A nanobody against an SMI1/KNR4 family protein

The starting design was a nanobody (VHH) modelled against an SMI1/KNR4 family protein from Tenacibaculum. All structures and binding effects described here were inferred by computation, and none was observed in an experiment.

Target sequence: MEWKFKKNSLDNSQIKLIEQELSVKLPIEFVALIKQNNGARPSKNSYDLKNEKGKFFDSLIDYSFEEKNNVVAVYKRLKTDSVNKMIPFGEDGFGNYICFNYVNEENPNVVFYDHEINEVIEMTNSFNEFLDLLY

Starting nanobody sequence: QVQLVESGGGLVRTGGSLRLSCAASGSISEDYISKWYRQAPGLQREWIATIRSLGPSEYASSVEGRFTGSRENEETVYLYLNNLEPEDTAVYYCEVSDLKTVKTYWGQGTQVTVSS

The predicted pose of the binder on its target:
């Protein structure tokens, strides 16, 4: 996987503040990726979901606070009926998000949030399994 | 440069209430985490509250249900102290961590004294 159009890199201090603000622990593999590839676009940007093939994955959400459209701003805009905390980490450029879904504060699964119909669709049990969906 | 100023401390009787404030001057982003600590005479400083930009605030068990934090604007955080007890006597400090700059600031503290 190649990552392009990176935004500001992140260090451990920024990650700790983000986790404190969101009150979650981010997946270790995700943290390792975004420290050098924050907000980047993957070279493999297609995935299948339910009966839809070739859905587009645009970019990782910006986890720095350099720009207004960051993880906290996106989180504020999510309107969902889910009782679980959903932390966005990816976007498709059409207003939909791919999120960590937390039953507790650790070990989230990955879900797709469809903004048109306010639905949450389960995708994978981990971030690495989500990356393996990309082709 | 950011300066934090706590205020609202004072002398109050057991069962009384106070409102502490932590005001920031200078440039703080709209996204920050604030925390409150206190230090009683002869004791180590203890964490008592975390007030987030998003999500629920958290409280130490010793103050939960009696103390409430709120944010009324981007520059001021409040801590409402209710049903105060002599054991709440301490200097109260606020801390602000700016999520954009990753800088942390401390105030000078405000004294709370609860008489029996």

Numbering runs sequentially along each chain, without an antibody scheme. The nanobody sat on a mostly helical surface. In CDR1, D31 packed against target F65 and formed a salt bridge with target K76, while I33 met target Q20. In CDR2, R52 hydrogen-bonded to the backbone of target Q20, the backbones of S53 and L54 bonded to target E21, and L54 rested against target V72, Y75 and K76. Binder E58 lay near the like-charged target E105. In CDR3, L99, K100 and V102 together covered target S13, Q14, L17, E21 and F65. This design was the first baseline.

The first variant changed S to R at position 53 and L to T at position 54, and computed binding went down. No reliable pose emerged. Threonine, smaller and more polar than leucine, may have covered target V72 and Y75 poorly, though the bulky arginine could also have been responsible.

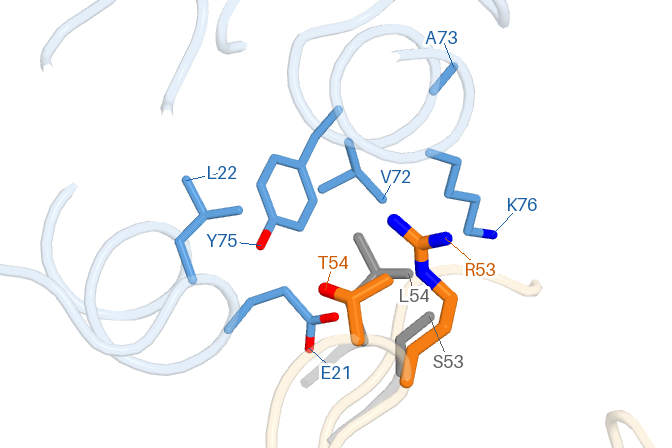
Binder R53 and T54 laid onto the earlier pose near target E21, V72, Y75 and K76, with old side chains gray, new ones orange and target residues blue. Dashes in these pictures mark polar contacts in a single prediction; the text goes by what most predictions agree on, which may be fewer bonds.

Changing S to A at position 53, L to N at position 54 and K to A at position 100 was computed to be unfavorable. The placement was uncertain, but the variant had given up the side chains that met the target's V72 patch and, from CDR3, one that lay against target F65.

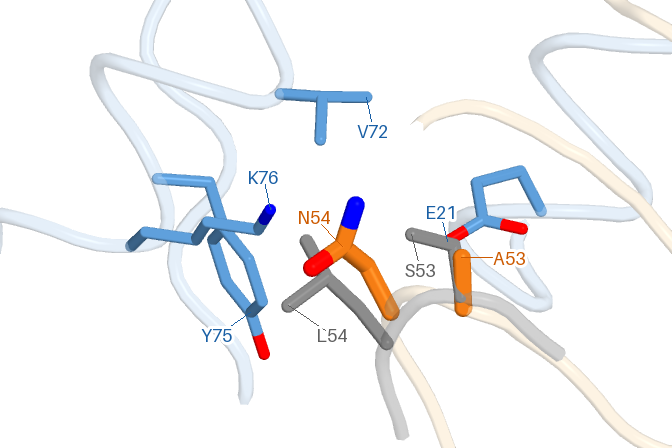
Binder A53 and N54 laid onto the earlier pose beside target E21, V72, Y75 and K76.

With S to Y at position 53 and V to Q at position 102, computed binding fell. The model settled on no dependable arrangement. Tyrosine may have crowded target E21, or polar glutamine may have been a poorer partner than valine for target L17.

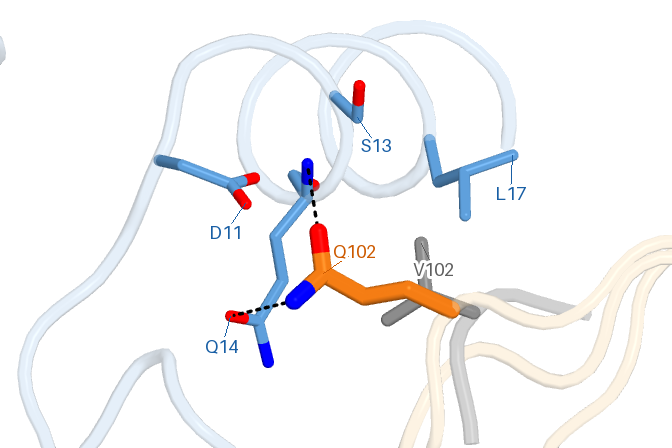
V to Q at position 102, with target D11, S13, Q14 and L17.

The next variant combined D to Y at position 31, S to T at position 34 and S to T at position 97. Computed binding went up, and this became the baseline. Y31 lost the salt bridge to target K76 but kept F65, reached V72 and hydrogen-bonded to N70, as suits a ring with a polar tip. T97, with its extra methyl, packed against target L17, which serine had only grazed. Position 34 made no lasting contact either way, and binder E58 no longer sat close to target E105. The credit could not be divided among the substitutions.

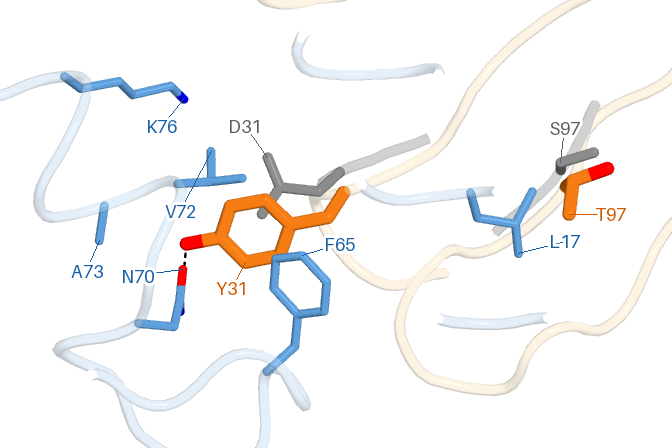
D to Y at position 31 and S to T at position 97, with target L17, F65, N70, V72 and K76.

Substituting D to Y at position 98 left computed binding about level, and the baseline stayed. Both residues only brushed target L17. The backbone of binder L99 gained a hydrogen bond to target Q14, without evident benefit.

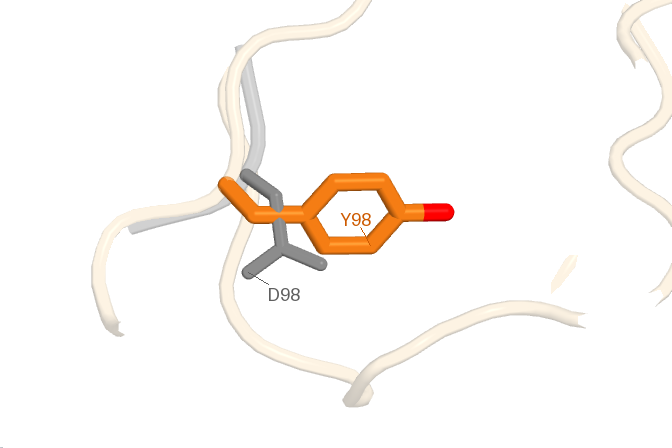
D to Y at position 98, with no target residue near enough to draw.

L to V at position 54 was computed to be favorable and was carried forward. Valine kept leucine's packing against target E21, V72, Y75 and K76. Its backbone gained a hydrogen bond to E21, while binder S53 lost one. The shorter hydrophobic side chain may have let the loop settle differently.

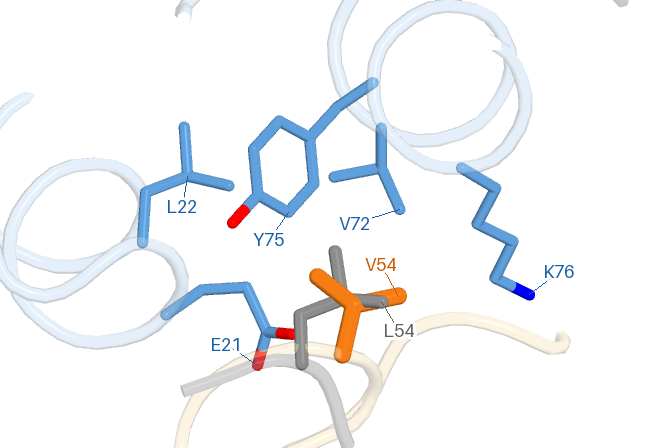
L to V at position 54, among target E21, V72, Y75 and K76.

Pairing S to A at position 57 with K to E at position 103 raised computed binding, giving a new baseline. Neither position touched the target steadily before or after, and a backbone hydrogen bond between binder G55 and target E21 disappeared. The contacts did not explain the gain.

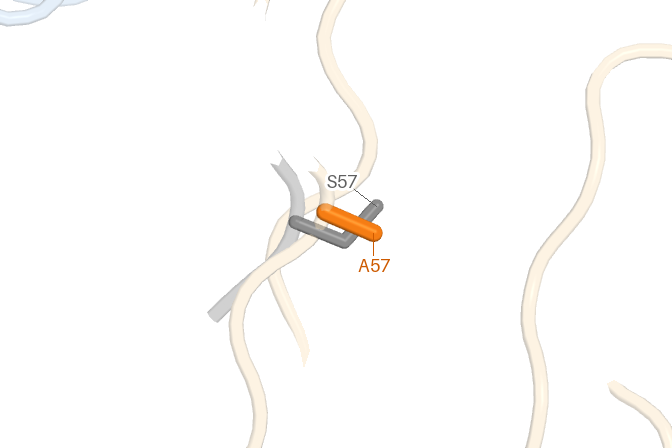
S to A at position 57, with no target residue within drawing range.

After E to D at position 58, computed binding went down. Neither acidic residue held a steady contact with the target, so the interface offered no explanation, and E58 was kept.

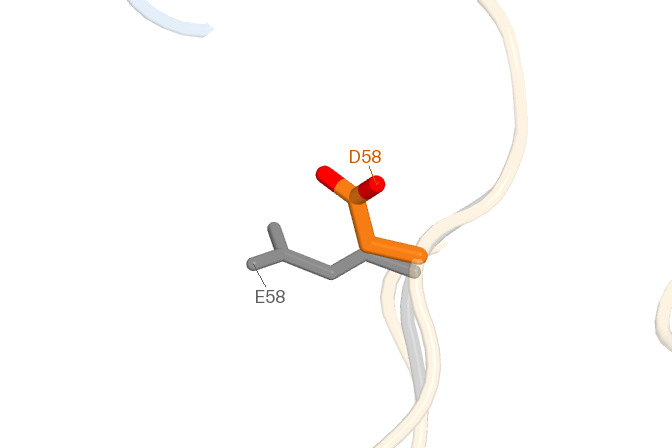
E to D at position 58, with no target residue close enough to show.

Y to F at position 31 together with V to L at position 102 was computed to be strongly unfavorable. The variant could not be placed reliably. Position 31, which had rested on target F65 and V72, lost its hydroxyl, while the larger leucine may have fitted poorly against target Q14 and L17.

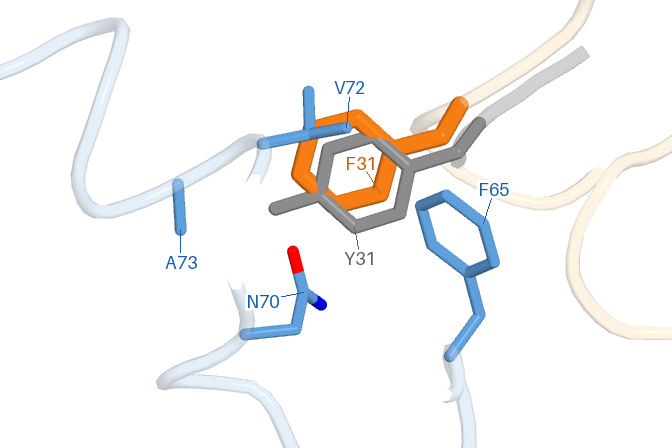
Y to F at position 31, beside target F65, N70, V72 and A73.

With Y to M at position 31 and L to I at position 99, computed binding dropped sharply. M31 still met target F65 and V72 and added E21, while I99 kept target E21 and F65 and added L17. Binder K100 also gained a backbone hydrogen bond to target Q14. These contacts did not account for the loss, although side-chain shape may have mattered.

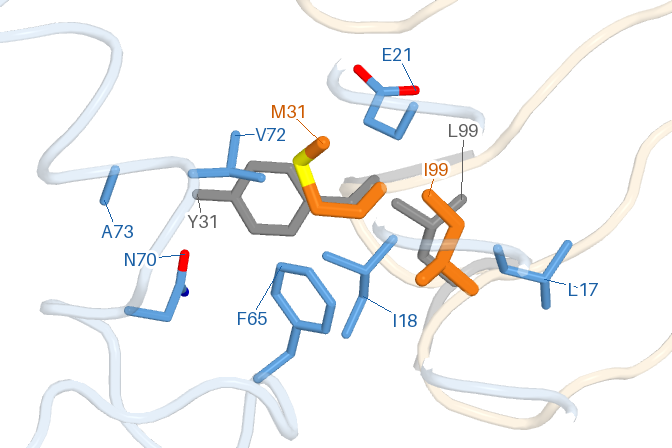
Y to M at position 31 and L to I at position 99, with target L17, E21, F65 and V72.

Changing K to L at position 100 and V to M at position 102 sent computed binding far down. In the baseline, K100 lay against target F65 and V102 against target Q14 and L17. The variant had no trustworthy pose, so greasier or longer side chains evidently did not ensure a fit.

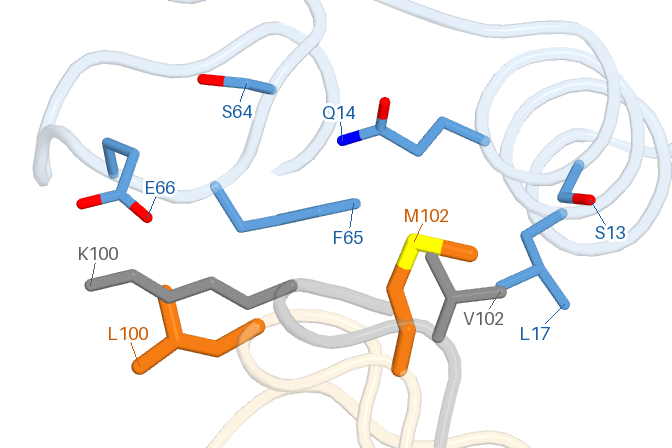
K to L at position 100 and V to M at position 102, near target Q14, L17 and F65.

Another variant carried Y to L at position 31, Y to F at position 32 and V to P at position 102. It was computed to be highly unfavorable, and its placement was unresolved. Y32 had only skimmed target E21, so likelier causes were the missing ring beside target F65 or proline's constraint on the CDR3 backbone.

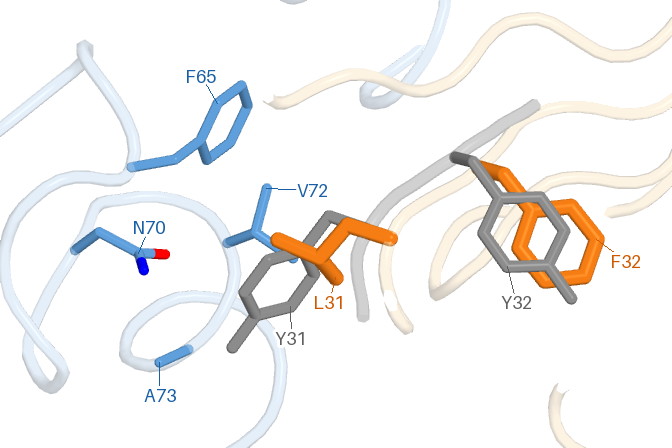
Y to L at position 31 and Y to F at position 32, with target F65, N70 and V72.

R to Q at position 52 with L to V at position 99 lowered computed binding greatly. Q52 lost arginine's hydrogen bond to the target Q20 backbone and only grazed Q20, E21 and S23. V99 met target L17 and F65 but no longer E21. Binder V54 also lost its bond to target E21 and its packing against V72, suggesting that CDR2 had loosened.

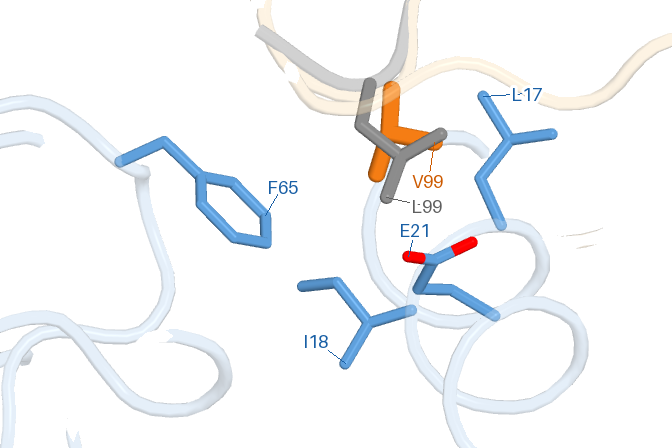
L to V at position 99, with target L17, I18, E21 and F65.

The combination of D for tyrosine, that is Y to D at position 31, with V to L at position 54 and P to K at position 56 was computed to be very unfavorable. No convincing pose was found. Leucine had been accommodated at 54 before, so suspicion fell on losing the ring against target F65 and V72, or losing a proline that hardly touched target S23 but may have stiffened CDR2.

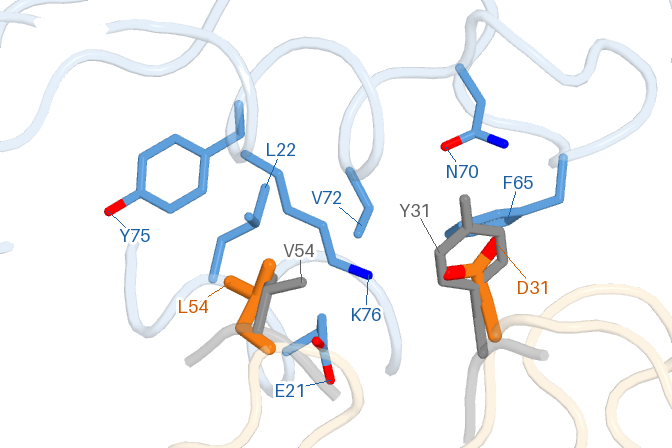
Y to D at position 31 and V to L at position 54, near target E21, F65, V72 and K76.

With R to Y at position 52 and V to L at position 54, computed binding rose, and the variant became the baseline. Y52 traded arginine's hydrogen bond to target Q20 for packing across Q20 and E21, while L54 kept valine's contacts. Hydrogen bonds appeared from binder Y31 to target N70, binder S53 to target E21, and the binder L99 backbone to target Q14. Binder I33 came away from target Q20.

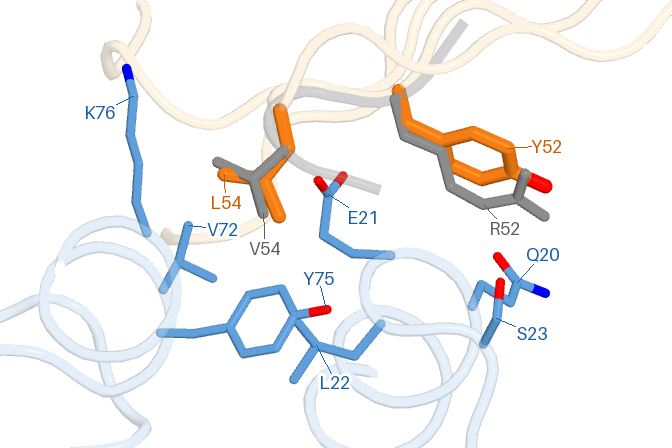
R to Y at position 52 and V to L at position 54, with target Q20, E21, V72 and Y75.

Y to D at position 31 and V to Q at position 102 brought computed binding steeply down, leaving no dependable pose. Both put strongly polar groups where the baseline had covered hydrophobic surface, at target F65 and V72 and at target L17, which plausibly contributed.

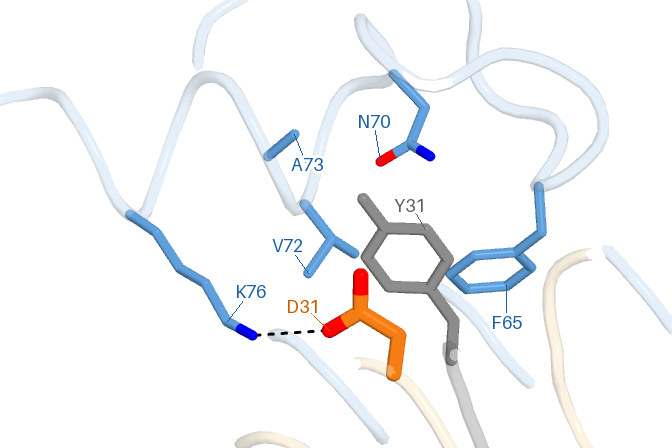
Y to D at position 31, beside target F65, N70, V72 and K76.

Substituting Y to K at position 52 and S to H at position 53 was computed to be strongly unfavorable. K52 hydrogen-bonded to target S23 and the Q20 backbone. H53 kept the backbone bond to target E21 but lost serine's additional bond, and binder L54 stopped packing against E21. The new polar contacts apparently did not make up for these losses and the missing ring.

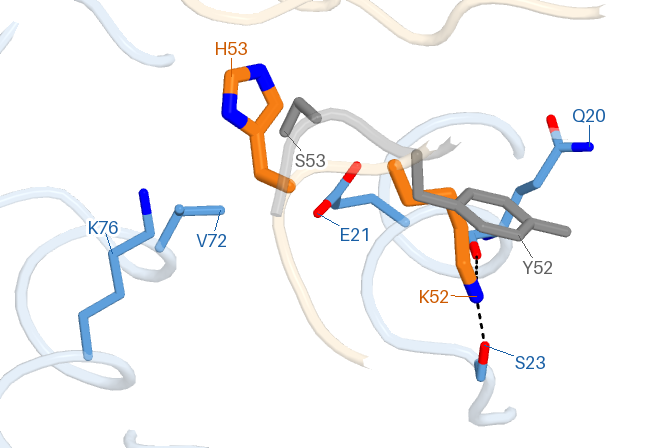
Y to K at position 52 and S to H at position 53, with target Q20, E21 and S23.

On its own, Y to R at position 52 took computed binding far down. Arginine regained its bond to the target Q20 backbone, and binder I33 returned to Q20. However, binder L54 lost its packing against target E21, and binder L99 and K100 lost their backbone bonds to target Q14. This isolated the value of tyrosine, whose ring may help seat both CDR2 and CDR3.

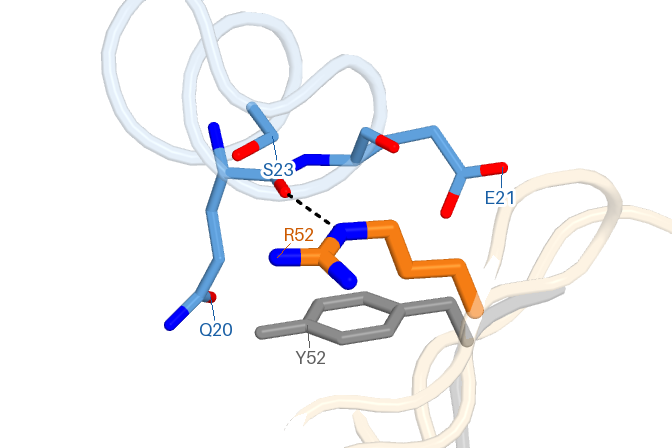
Y to R at position 52, next to target Q20, E21 and S23.

The best design was the baseline that introduced Y52. It differed from the start by Y31, T34, Y52, A57, T97 and E103, with leucine restored at position 54. Its computed binding was far above that of the starting design, and its interface was predicted with confidence.

Final nanobody sequence: QVQLVESGGGLVRTGGSLRLSCAASGSISEYYITKWYRQAPGLQREWIATIYSLGPAEYASSVEGRFTGSRENEETVYLYLNNLEPEDTAVYYCEVTDLKTVETYWGQGTQVTVSS

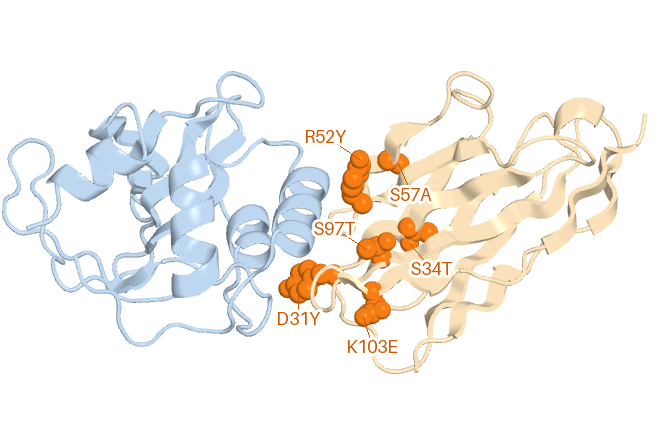
The whole final complex, with the target pale blue, the binder pale orange and side chains that differ from the start as orange spheres.

Against this target, the predictions favor tyrosine at binder position 52, lying across target Q20 and E21, over a long, positively charged side chain. They also favor tyrosine at 31, covering target F65 and V72 within hydrogen-bonding reach of N70, although that position was never changed alone. Around target E21 they favor a small serine at binder 53 and hydrogen bonds from the CDR2 backbone, with an aliphatic residue at 54 against target V72, Y75 and K76. Valine did better than leucine there alongside R52, but was never tried with Y52.

In CDR3, the predictions favor T97 and a compact V102 against target L17, with L99 and K100 lying on target F65 and offering their backbones to Q14. They argue against bulky residues at 53, polar ones at 54, and replacing Y31, L99, K100 or V102, even with similar side chains. Those cautions came from combined substitutions, so individual blame remains uncertain. Overall, closely fitted packing appeared to serve computed binding better than simply adding contacts.